The target is a sensor histidine kinase from Methanobrevibacter, possibly just one domain of it.

Target sequence: ELHMDKAIPLGLIINELGLNSIKYAFDDDEKGNFYVKYREENNLCKLTIWDDGRGLPKDFDVEKSRSLGFTIIRNLTKQIDGKLEILDLPEGFGVKINFRNDL

Starting binder: QSFKIEGGNMEFYISIDELKKELLKTRKEAEEEFKRRKKDGDDDDEDLFYQILAAIFFEFLLEQAAANADDDD

Predicted starting complex, target first:
């Protein structure tokens, strides 16, 4: 069972990432997908979210970005004591969030 | 208070076109629920709105994962 203290921030993180994919990863008529994968073993949780769009510019630094969406994502990740990592994808953009599902 | 994730796993994908529709739908539902709870005249309760939005959107995610698990139907 995923505690609400984790689920609410996670829902917002995924919502923000979905908005980013819609706004930035694809042109208006371009087709593509948004992917979500979650695994939990012994309260250790891994959430992976990605799209298959154009991705971020090569020199973009998510850790130092002050864009509103990534600021929110980083803050919500810290709220659940999680670790945010940018996926190394051949195409698209995605993140992995590791956290513990305990009180 | 918790969300139940069957087997500790959730996996799905959704087209960008459908995601856009679902994000608009979940936001509208959150606004309607927020209006019902806001009958007490609190105009600055943005944290409540985002809590409602997150809960509704997370339920949508669980529904998508369950639908993908039942592809054999």
């Amino acid at each position: 069972e995923l505690h609400m203290d984790k689920a609410i921030p996670l829902g917002l993180i995924i919502n923000e990432l979905g908005l980013n994919s819609i706004k930035y990863a694809f042109d208006d008529d371009e087709k593509g997908n948004f992917y979500v994968k979650y695994r939990e073993e012994n309260n250790l949780c891994k959430l992976t979210i990605w799209d298959d769009g154009r991705g971020l510019p090569k020199d973009f630094d998510v850790e130092k970005s002050r864009s509103l969406g990534f600021t929110i994502i980083r803050n919500l990740t810290k709220q659940i004591d999680g670790k945010l990592e940018i996926l190394d994808l051949p195409e698209g953009f995605g993140v992995k969030i590791n956290f513990r599902n305990d009180l | 208070q918790s969300f139940k994730i069957e087997g500790g796993n959730m996996e799905f994908y959704i087209s960008i076109d459908e995601l856009k529709k679902e994000l608009l739908k979940t936001r509208k539902e959150a606004e309607e629920e927020f209006k019902r709870r806001k009958k007490d005249g609190d105009d600055d309760d943005e944290d409540l709105f985002y809590q409602i939005l997150a809960a509704i959107f997370f339920e949508f995610l669980l529904e998508q994962a369950a639908a993908n698990a039942d592809d054999d139907d």

All structures and changes in binding described here are predictions, not measurements.

The binder's Glu11 lies against the target's Lys37 and forms a salt bridge with Arg39, while binder Leu23 rests on target Gly18, Leu19 and Ile22. Binder Ala55 grazes target Ile8, and Asp17 makes no lasting contact. Is a variant with aspartate in place of Glu11, glutamate in place of Asp17, glycine in place of Leu23 and glutamine in place of Ala55 deleterious to predicted binding? Yes, so the starting binder remains the incumbent, the best design so far. Asp11 keeps the salt bridge but leaves Lys37. Gly23 loses all of leucine's packing and may also destabilize its helix.

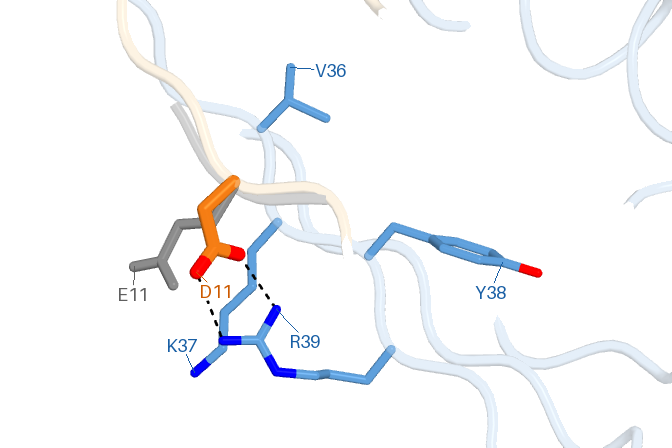
Aspartate (orange) in place of binder Glu11 (gray), with target residues Val36 to Arg39 in blue. Throughout, dashed lines are the polar contacts of just the one model drawn; the description keeps to bonds found in a majority of the models.

Binder Gln1 and Asn9 hydrogen-bond to target Met4 and Arg39 respectively, and binder Phe58 covers target Leu2 and Ala7. What does tryptophan in place of Gln1, with glutamate in place of Asn9 and tyrosine in place of Phe58, do to predicted binding? It impairs it. Both hydrogen bonds disappear, as do binder Phe3's backbone bond to target Leu2 and Glu11's salt bridge, suggesting that the binder's N-terminal stretch has loosened.

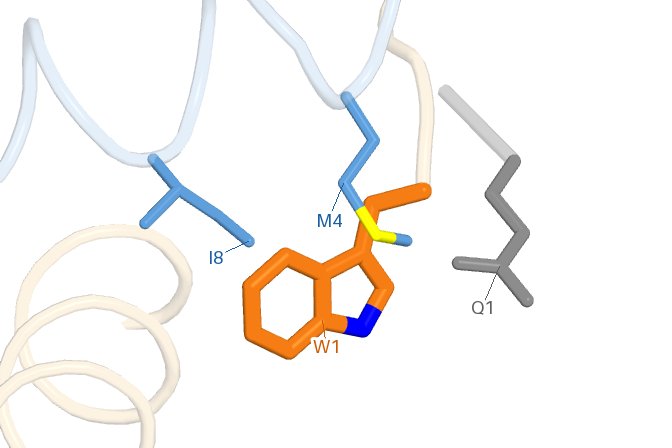
Tryptophan in place of Gln1 near target Met4 and Ile8, with the old binder superimposed on the new pose.

Binder Phe12 and Ile14 pair as a strand with target Val36 and Phe34. Binder Ile16 nestles among target Ser21, Ile22, Phe26, Gly32 and Asn33, and binder Leu19 meets target Gly18, Ile22 and Phe34. Tighter or looser after tyrosine in place of Phe12, phenylalanine in place of Ile14, serine in place of Ile16 and glutamate in place of Leu19? Far looser, by prediction, with no reliable binding arrangement. Polar groups probably suit this greasy patch poorly.

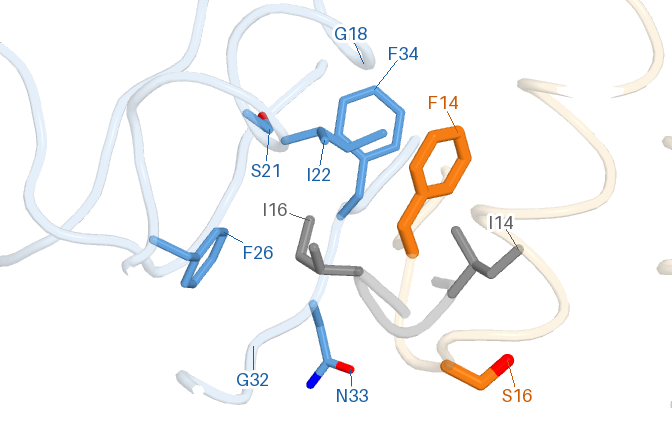
Serine in place of Ile16 and phenylalanine in place of Ile14, overlaid on the earlier pose near target Ile22, Phe26 and Phe34.

Binder Phe12, Ile14 and Leu23 touch target Val36, Phe34 and the helix around Leu19, respectively. Briefly: tyrosine in place of Phe12, lysine in place of Ile14, tyrosine in place of Leu23, and binding? The prediction is severe impairment, with no dependable complex. Burying a lysine charge beside Phe34 is one plausible cost.

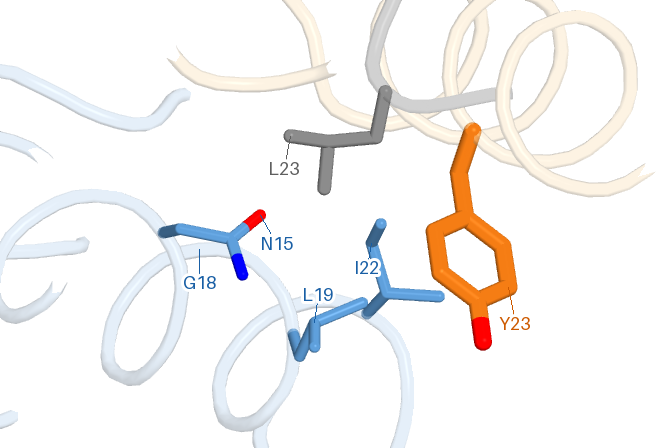
Tyrosine in place of Leu23, beside target Gly18, Leu19 and Ile22.

Binder Gly8 bonds to the backbone of target Glu40, Phe12 lies on target Val36, Gln51 brushes target Ile8, and Phe58 covers target Leu2 and Ala7. Say we put histidine in place of Gly8, tyrosine in place of Phe12, serine in place of Gln51 and valine in place of Phe58: gain, loss or no real change? A large predicted loss. Tyr12 retains its contacts, but His8 loses the backbone bond and Val58 hardly reaches the target. The damage may therefore lie away from position 12.

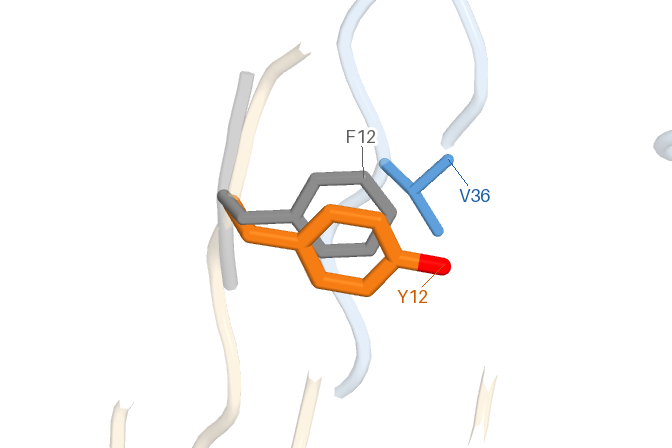
Tyrosine in place of Phe12, against target Val36.

Binder Phe3 sits on target Met4 and Ala7, Met10 on target Tyr38, Ile14 on target Phe34, and Phe58 on target Leu2 and Ala7. Is tryptophan in place of Phe3, with serine in place of Met10, threonine in place of Ile14 and leucine in place of Phe58, deleterious? Yes, binding is predicted to weaken. The backbone bonds survive, but Ser10 no longer covers Tyr38, Trp3 leaves Met4, and Leu58 trades Leu2 for target Gly11. Strand pairing apparently needs nonpolar packing to support it.

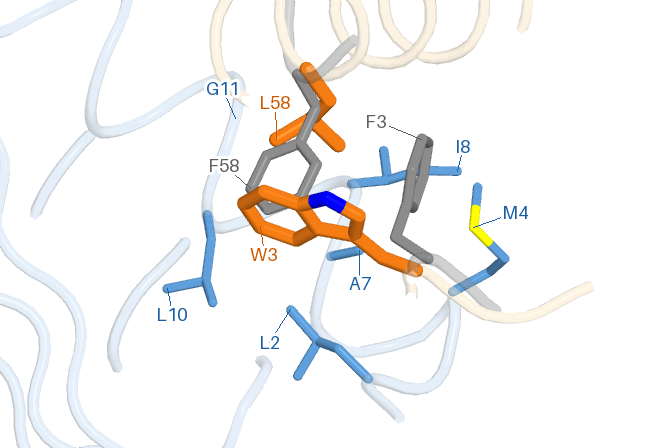
Tryptophan in place of Phe3 and leucine in place of Phe58, around target Leu2, Met4, Ala7 and Gly11.

Binder Asn9 bonds to target Arg39, while Ile14, Ile16 and Phe58 cover nonpolar target residues including Phe34, Phe26 and Ala7. What happens with histidine in place of Asn9, serine in place of Ile14, methionine in place of Ile16 and arginine in place of Phe58? Predicted binding falls sharply, and no credible pose emerges. Serine and arginine are likely poor partners for those surfaces.

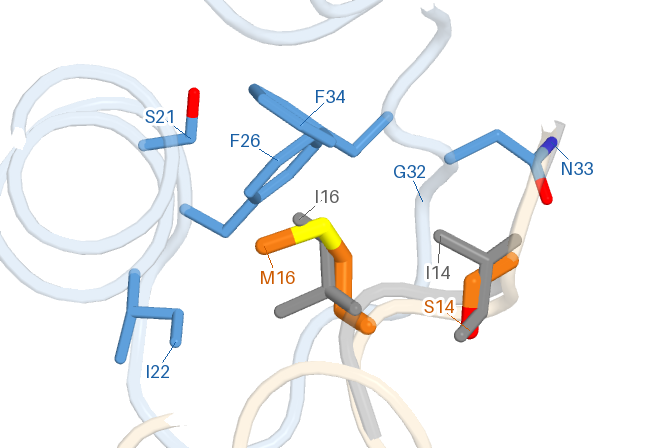
Methionine in place of Ile16 and serine in place of Ile14, near target Ile22, Phe26 and Phe34.

Binder Phe3 and Phe58 flank target Ala7, Asn9 bonds to target Arg39, and Glu46 lies in a loop without lasting contacts. Tighter or looser after leucine in place of Phe3, lysine in place of Asn9, proline in place of Glu46 and methionine in place of Phe58? Tighter, by prediction, and this variant becomes the incumbent with all four substitutions. Leu3 keeps Ala7, Met58 settles on target Gly11, and Lys9 touches Arg39 without the hydrogen bond. These contacts do not explain the gain, though flexible methionine might fit the target helix better and proline might stiffen the loop.

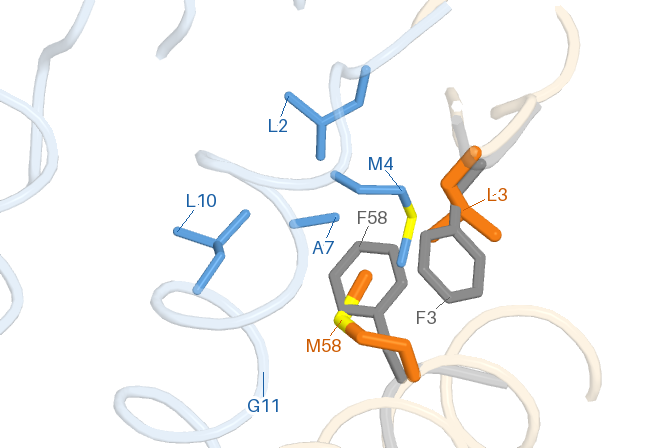
Leucine in place of Phe3 and methionine in place of Phe58, near target Leu2, Ala7 and Gly11.

Binder Ala54 fits against target Ile8 and Leu12, Leu53 skims target Leu12 and Asn15, Gln1 bonds to target Met4, and Lys4 has no regular partner. How does binding fare with methionine in place of Gln1, tyrosine in place of Lys4, phenylalanine in place of Leu53 and isoleucine in place of Ala54? It is predicted to suffer badly. Yet Met1 packs against Met4, Phe53 against Asn15, and Ile54 additionally against target Gly11. Extra bulk may wedge the helices apart, which would fit binder Leu23 losing target Gly18.

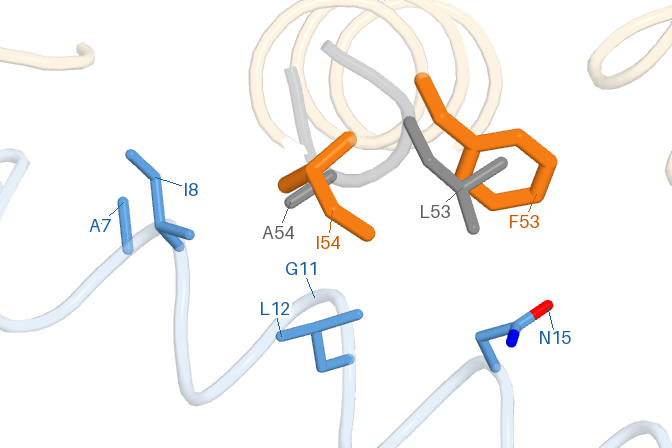
Isoleucine in place of Ala54 and phenylalanine in place of Leu53, facing target Ile8, Gly11, Leu12 and Asn15.

Binder Gly8 and Lys9 meet target Glu40 and Arg39, while binder Ala54 and Phe57 face the target helix, at Ile8 and Leu12 and at Ile14 and Asn15. Suppose we put proline in place of Gly8, arginine in place of Lys9, glutamate in place of Ala54 and tyrosine in place of Phe57: gain, loss or neither? A heavy predicted loss, without a trustworthy pose. Proline cannot donate a backbone hydrogen bond, and glutamate probably forces charge into a tight nonpolar space.

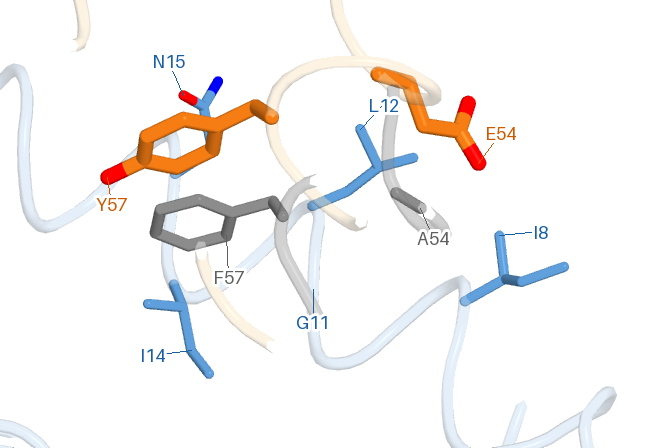
Tyrosine in place of Phe57 and glutamate in place of Ala54, beside target Ile8, Leu12, Ile14 and Asn15.

Binder Lys20 leans on target Ile22, Gln51 grazes target Ile8, and Ala54 contacts target Ile8 and Leu12. Does tryptophan in place of Lys20, with isoleucine in place of Gln51 and leucine in place of Ala54, harm predicted binding? Yes, greatly, and no convincing complex forms. Whether charged or greasy, a larger residue at 54 seems not to fit, though none is tested alone.

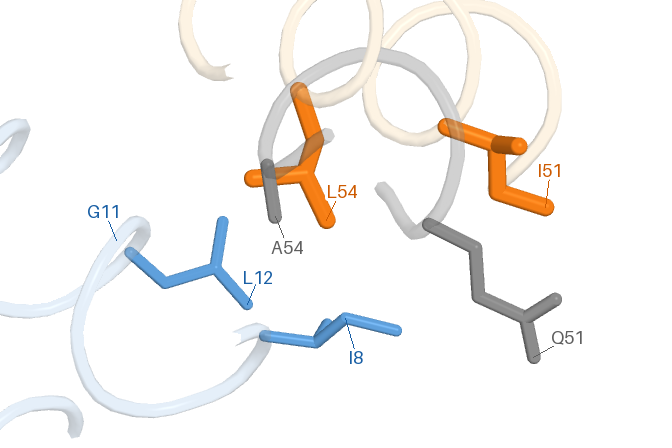
Leucine in place of Ala54 and isoleucine in place of Gln51, by target Ile8, Gly11 and Leu12.

Binder Leu3 grips target Leu2 and Ala7, Gly8 bonds to target Glu40, Glu11 touches target Lys37, and Phe57 covers target Ile14 and Asn15. What is the effect of glutamate in place of Leu3, alanine in place of Gly8, asparagine in place of Glu11 and tyrosine in place of Phe57? Predicted binding is greatly impaired. Ala8 and Tyr57 keep their partners, but Asn11 only skims the target, and Glu3 lets go, along with binder Gln1, Ser2 and Ile5. A charge at this nonpolar anchor probably peels the N-terminus away.

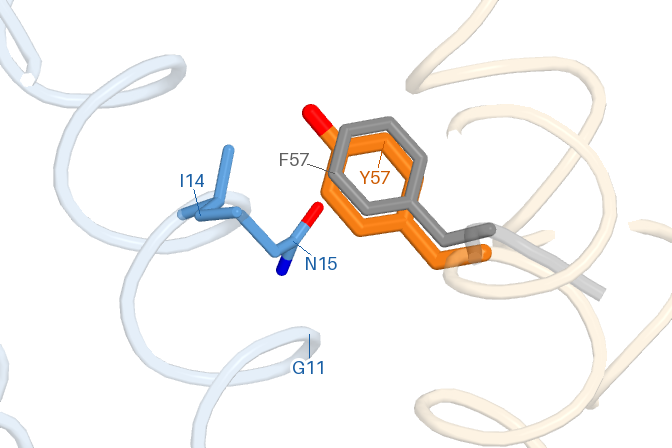
Tyrosine in place of Phe57, near target Gly11, Ile14 and Asn15.

Binder Lys9 and Phe12 touch target Arg39 and Val36, while binder Leu19 and Lys20 share target Ile22. Tighter or looser with isoleucine in place of Lys9, tyrosine in place of Phe12, alanine in place of Leu19 and threonine in place of Lys20? Much looser in the prediction, which finds no secure pose. Alanine may leave a hollow where leucine bridged the target's helix and strand.

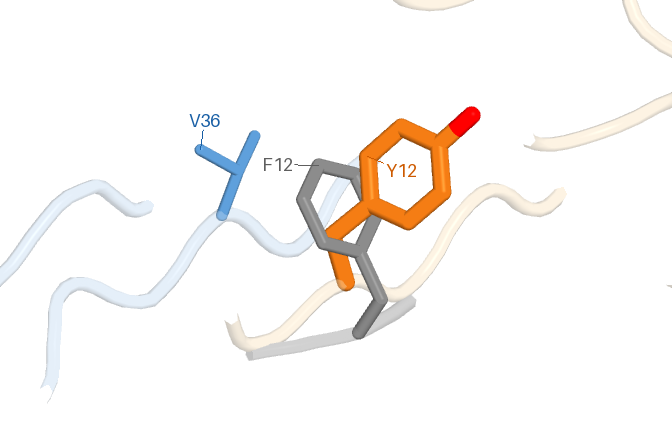
Tyrosine in place of Phe12, next to target Val36.

Binder Gly8 bonds to target Glu40, Glu11 rests on target Lys37, and Ser15 brushes target Gly32 and Asn33. Briefly: methionine in place of Gly8, arginine in place of Glu11, phenylalanine in place of Ser15, and binding? It is predicted to decline. Met8 keeps the backbone bond and Phe15 adds little, while binder Ile14 loses its packing on target Phe34. Arg11 barely reaches Lys37, perhaps repelled by its positive charge.

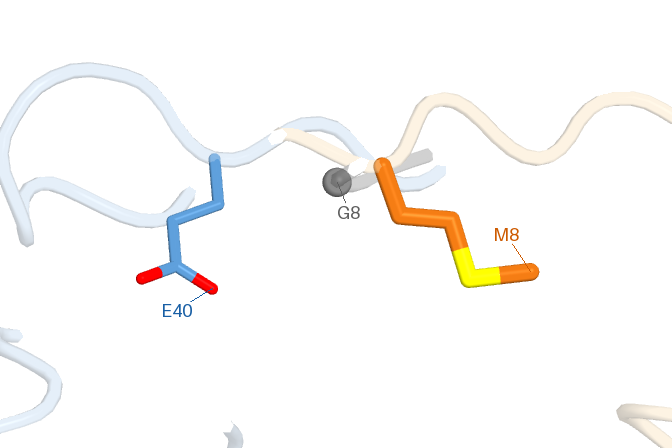
Methionine in place of Gly8, beside target Glu40.

Binder Leu23 rests on target Gly18, Leu19 and Ile22, Tyr50 lies on target Leu12, and Ala55 grazes target Ile8. Say we engineer isoleucine in place of Leu23, aspartate in place of Tyr50 and isoleucine in place of Ala55: gain, loss or no real change? A predicted gain, and the incumbent now carries these three as well. Ile23 gives up Ile22, while Asp50 and Ile55 keep their predecessors' contacts. Binder Ser2, Ile16 and Gln51 gain contacts with target Glu1, Ser21 and Ile8 respectively, so the whole binder may sit better, but no single substitution can be credited.

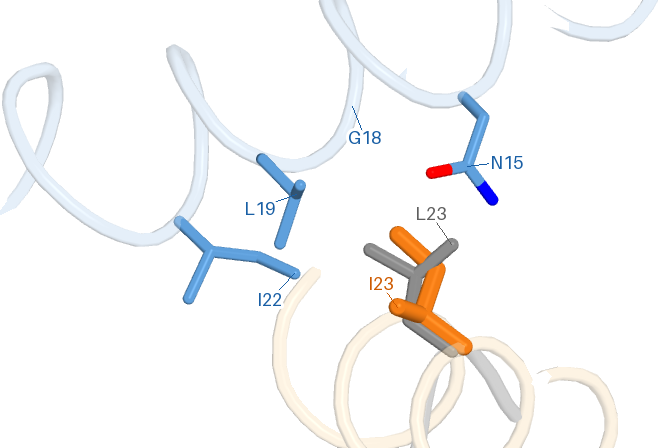
Isoleucine in place of Leu23, against target Gly18, Leu19 and Ile22.

Binder Phe12, Tyr13 and Ile14 line the target strand from Asn33 to Val36, and binder Phe57 covers target Ile14 and Asn15. Is methionine in place of Phe12, with lysine in place of Tyr13, tryptophan in place of Ile14 and histidine in place of Phe57, deleterious? Yes, strongly so in the prediction. Lys13 keeps its partners, Trp14 spreads onto Val36 as Met12 stops packing there, and His57 exchanges Asn15 for target Gly11. Binder Ile16 loses target Ser21, Ile22 and Asn33, possibly displaced by the bulky tryptophan.

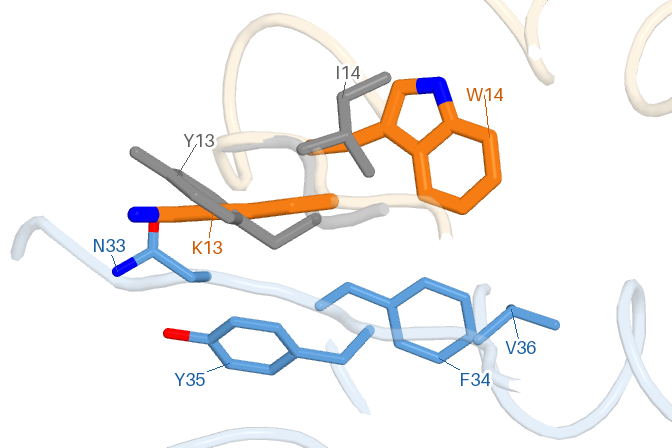
Tryptophan in place of Ile14 and lysine in place of Tyr13, along target Asn33 to Val36.

Binder Gln1 bonds to target Met4, Ile14 lies on target Phe34, Ile16 fills the niche by target Ile22 and Phe26, and Leu53 skims target Leu12. What follows from methionine in place of Gln1, tyrosine in place of Ile14, valine in place of Ile16 and serine in place of Leu53? Predicted binding drops steeply, leaving no reliable arrangement. Tyrosine may crowd position 14 while valine underfills the niche.

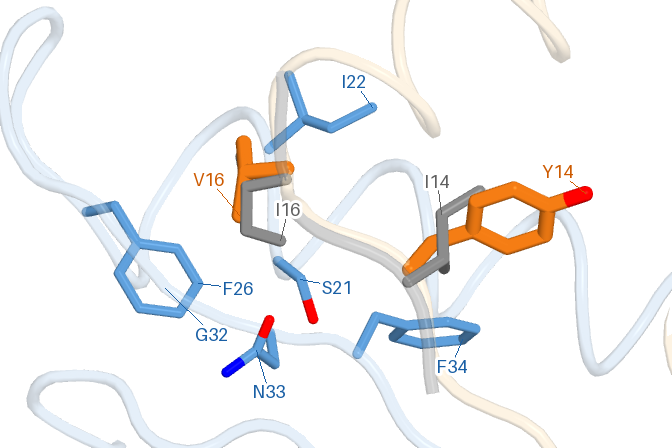
Valine in place of Ile16 and tyrosine in place of Ile14, near target Ile22, Phe26 and Phe34.

Binder Gln1 and Leu3 bond to the backbone of target Met4 and Leu2, with Leu3 also covering Met4 and Ala7. Binder Gln51 touches target Ile8, and Asp42 has no lasting partner. Tighter or looser after asparagine in place of Gln1, phenylalanine in place of Leu3, glutamate in place of Asp42 and glutamate in place of Gln51? Neither, really: predicted binding is about the same, and the incumbent stands. Both backbone bonds persist, Phe3 keeps Ala7 though not Met4, and Glu51 stays on Ile8. These conservative substitutions seem to be tolerated.

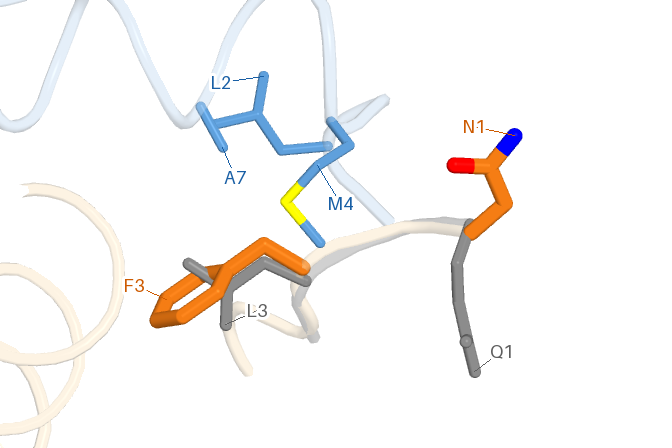
Phenylalanine in place of Leu3 and asparagine in place of Gln1, beside target Leu2, Met4 and Ala7.

The best design has Leu3, Lys9, Ile23, Pro46, Asp50, Ile55 and Met58 as its changes from the start. It is predicted to bind better than the starting binder, with a confidently modelled interface.

Final binder: QSLKIEGGKMEFYISIDELKKEILKTRKEAEEEFKRRKKDGDDDDPDLFDQILAIIFMEFLLEQAAANADDDD

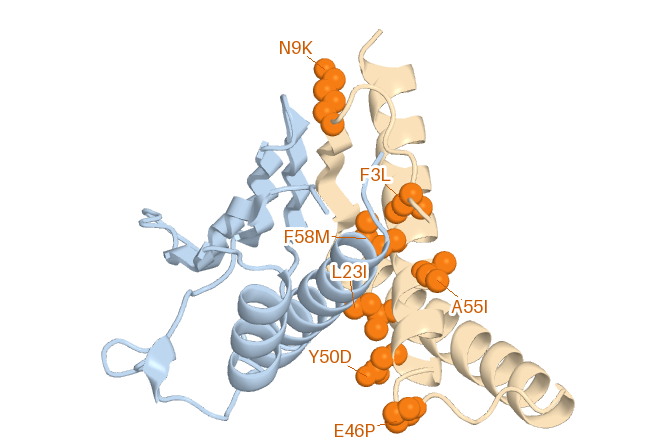
The whole final complex, with the target pale blue, the binder pale orange and the changed side chains as orange spheres.

Because substitutions always come in groups, preferences at single positions are inferences. The predictions favor a binder that pairs its backbone with the target's strand from Gly32 to Glu40 and with its N-terminus at Leu2 and Met4, then seals the neighboring surface with well-fitted nonpolar side chains. That means leucine or phenylalanine at binder position 3, along with Met10, Phe12, Ile14, Ile16 and Leu19, and isoleucine or leucine at 23. Binder Glu11 suits the target's positive Lys37 and Arg39. Against the target helix from Ile8 to Asn15, the predictions favor a small alanine at binder position 54, phenylalanine at 57 and methionine at 58, while position 50 accepts aspartate. They disfavor enlarging binder Ala54, putting aromatic or polar residues at 14, shrinking Ile16 or Leu19, and introducing charge at 3, 19 or 58.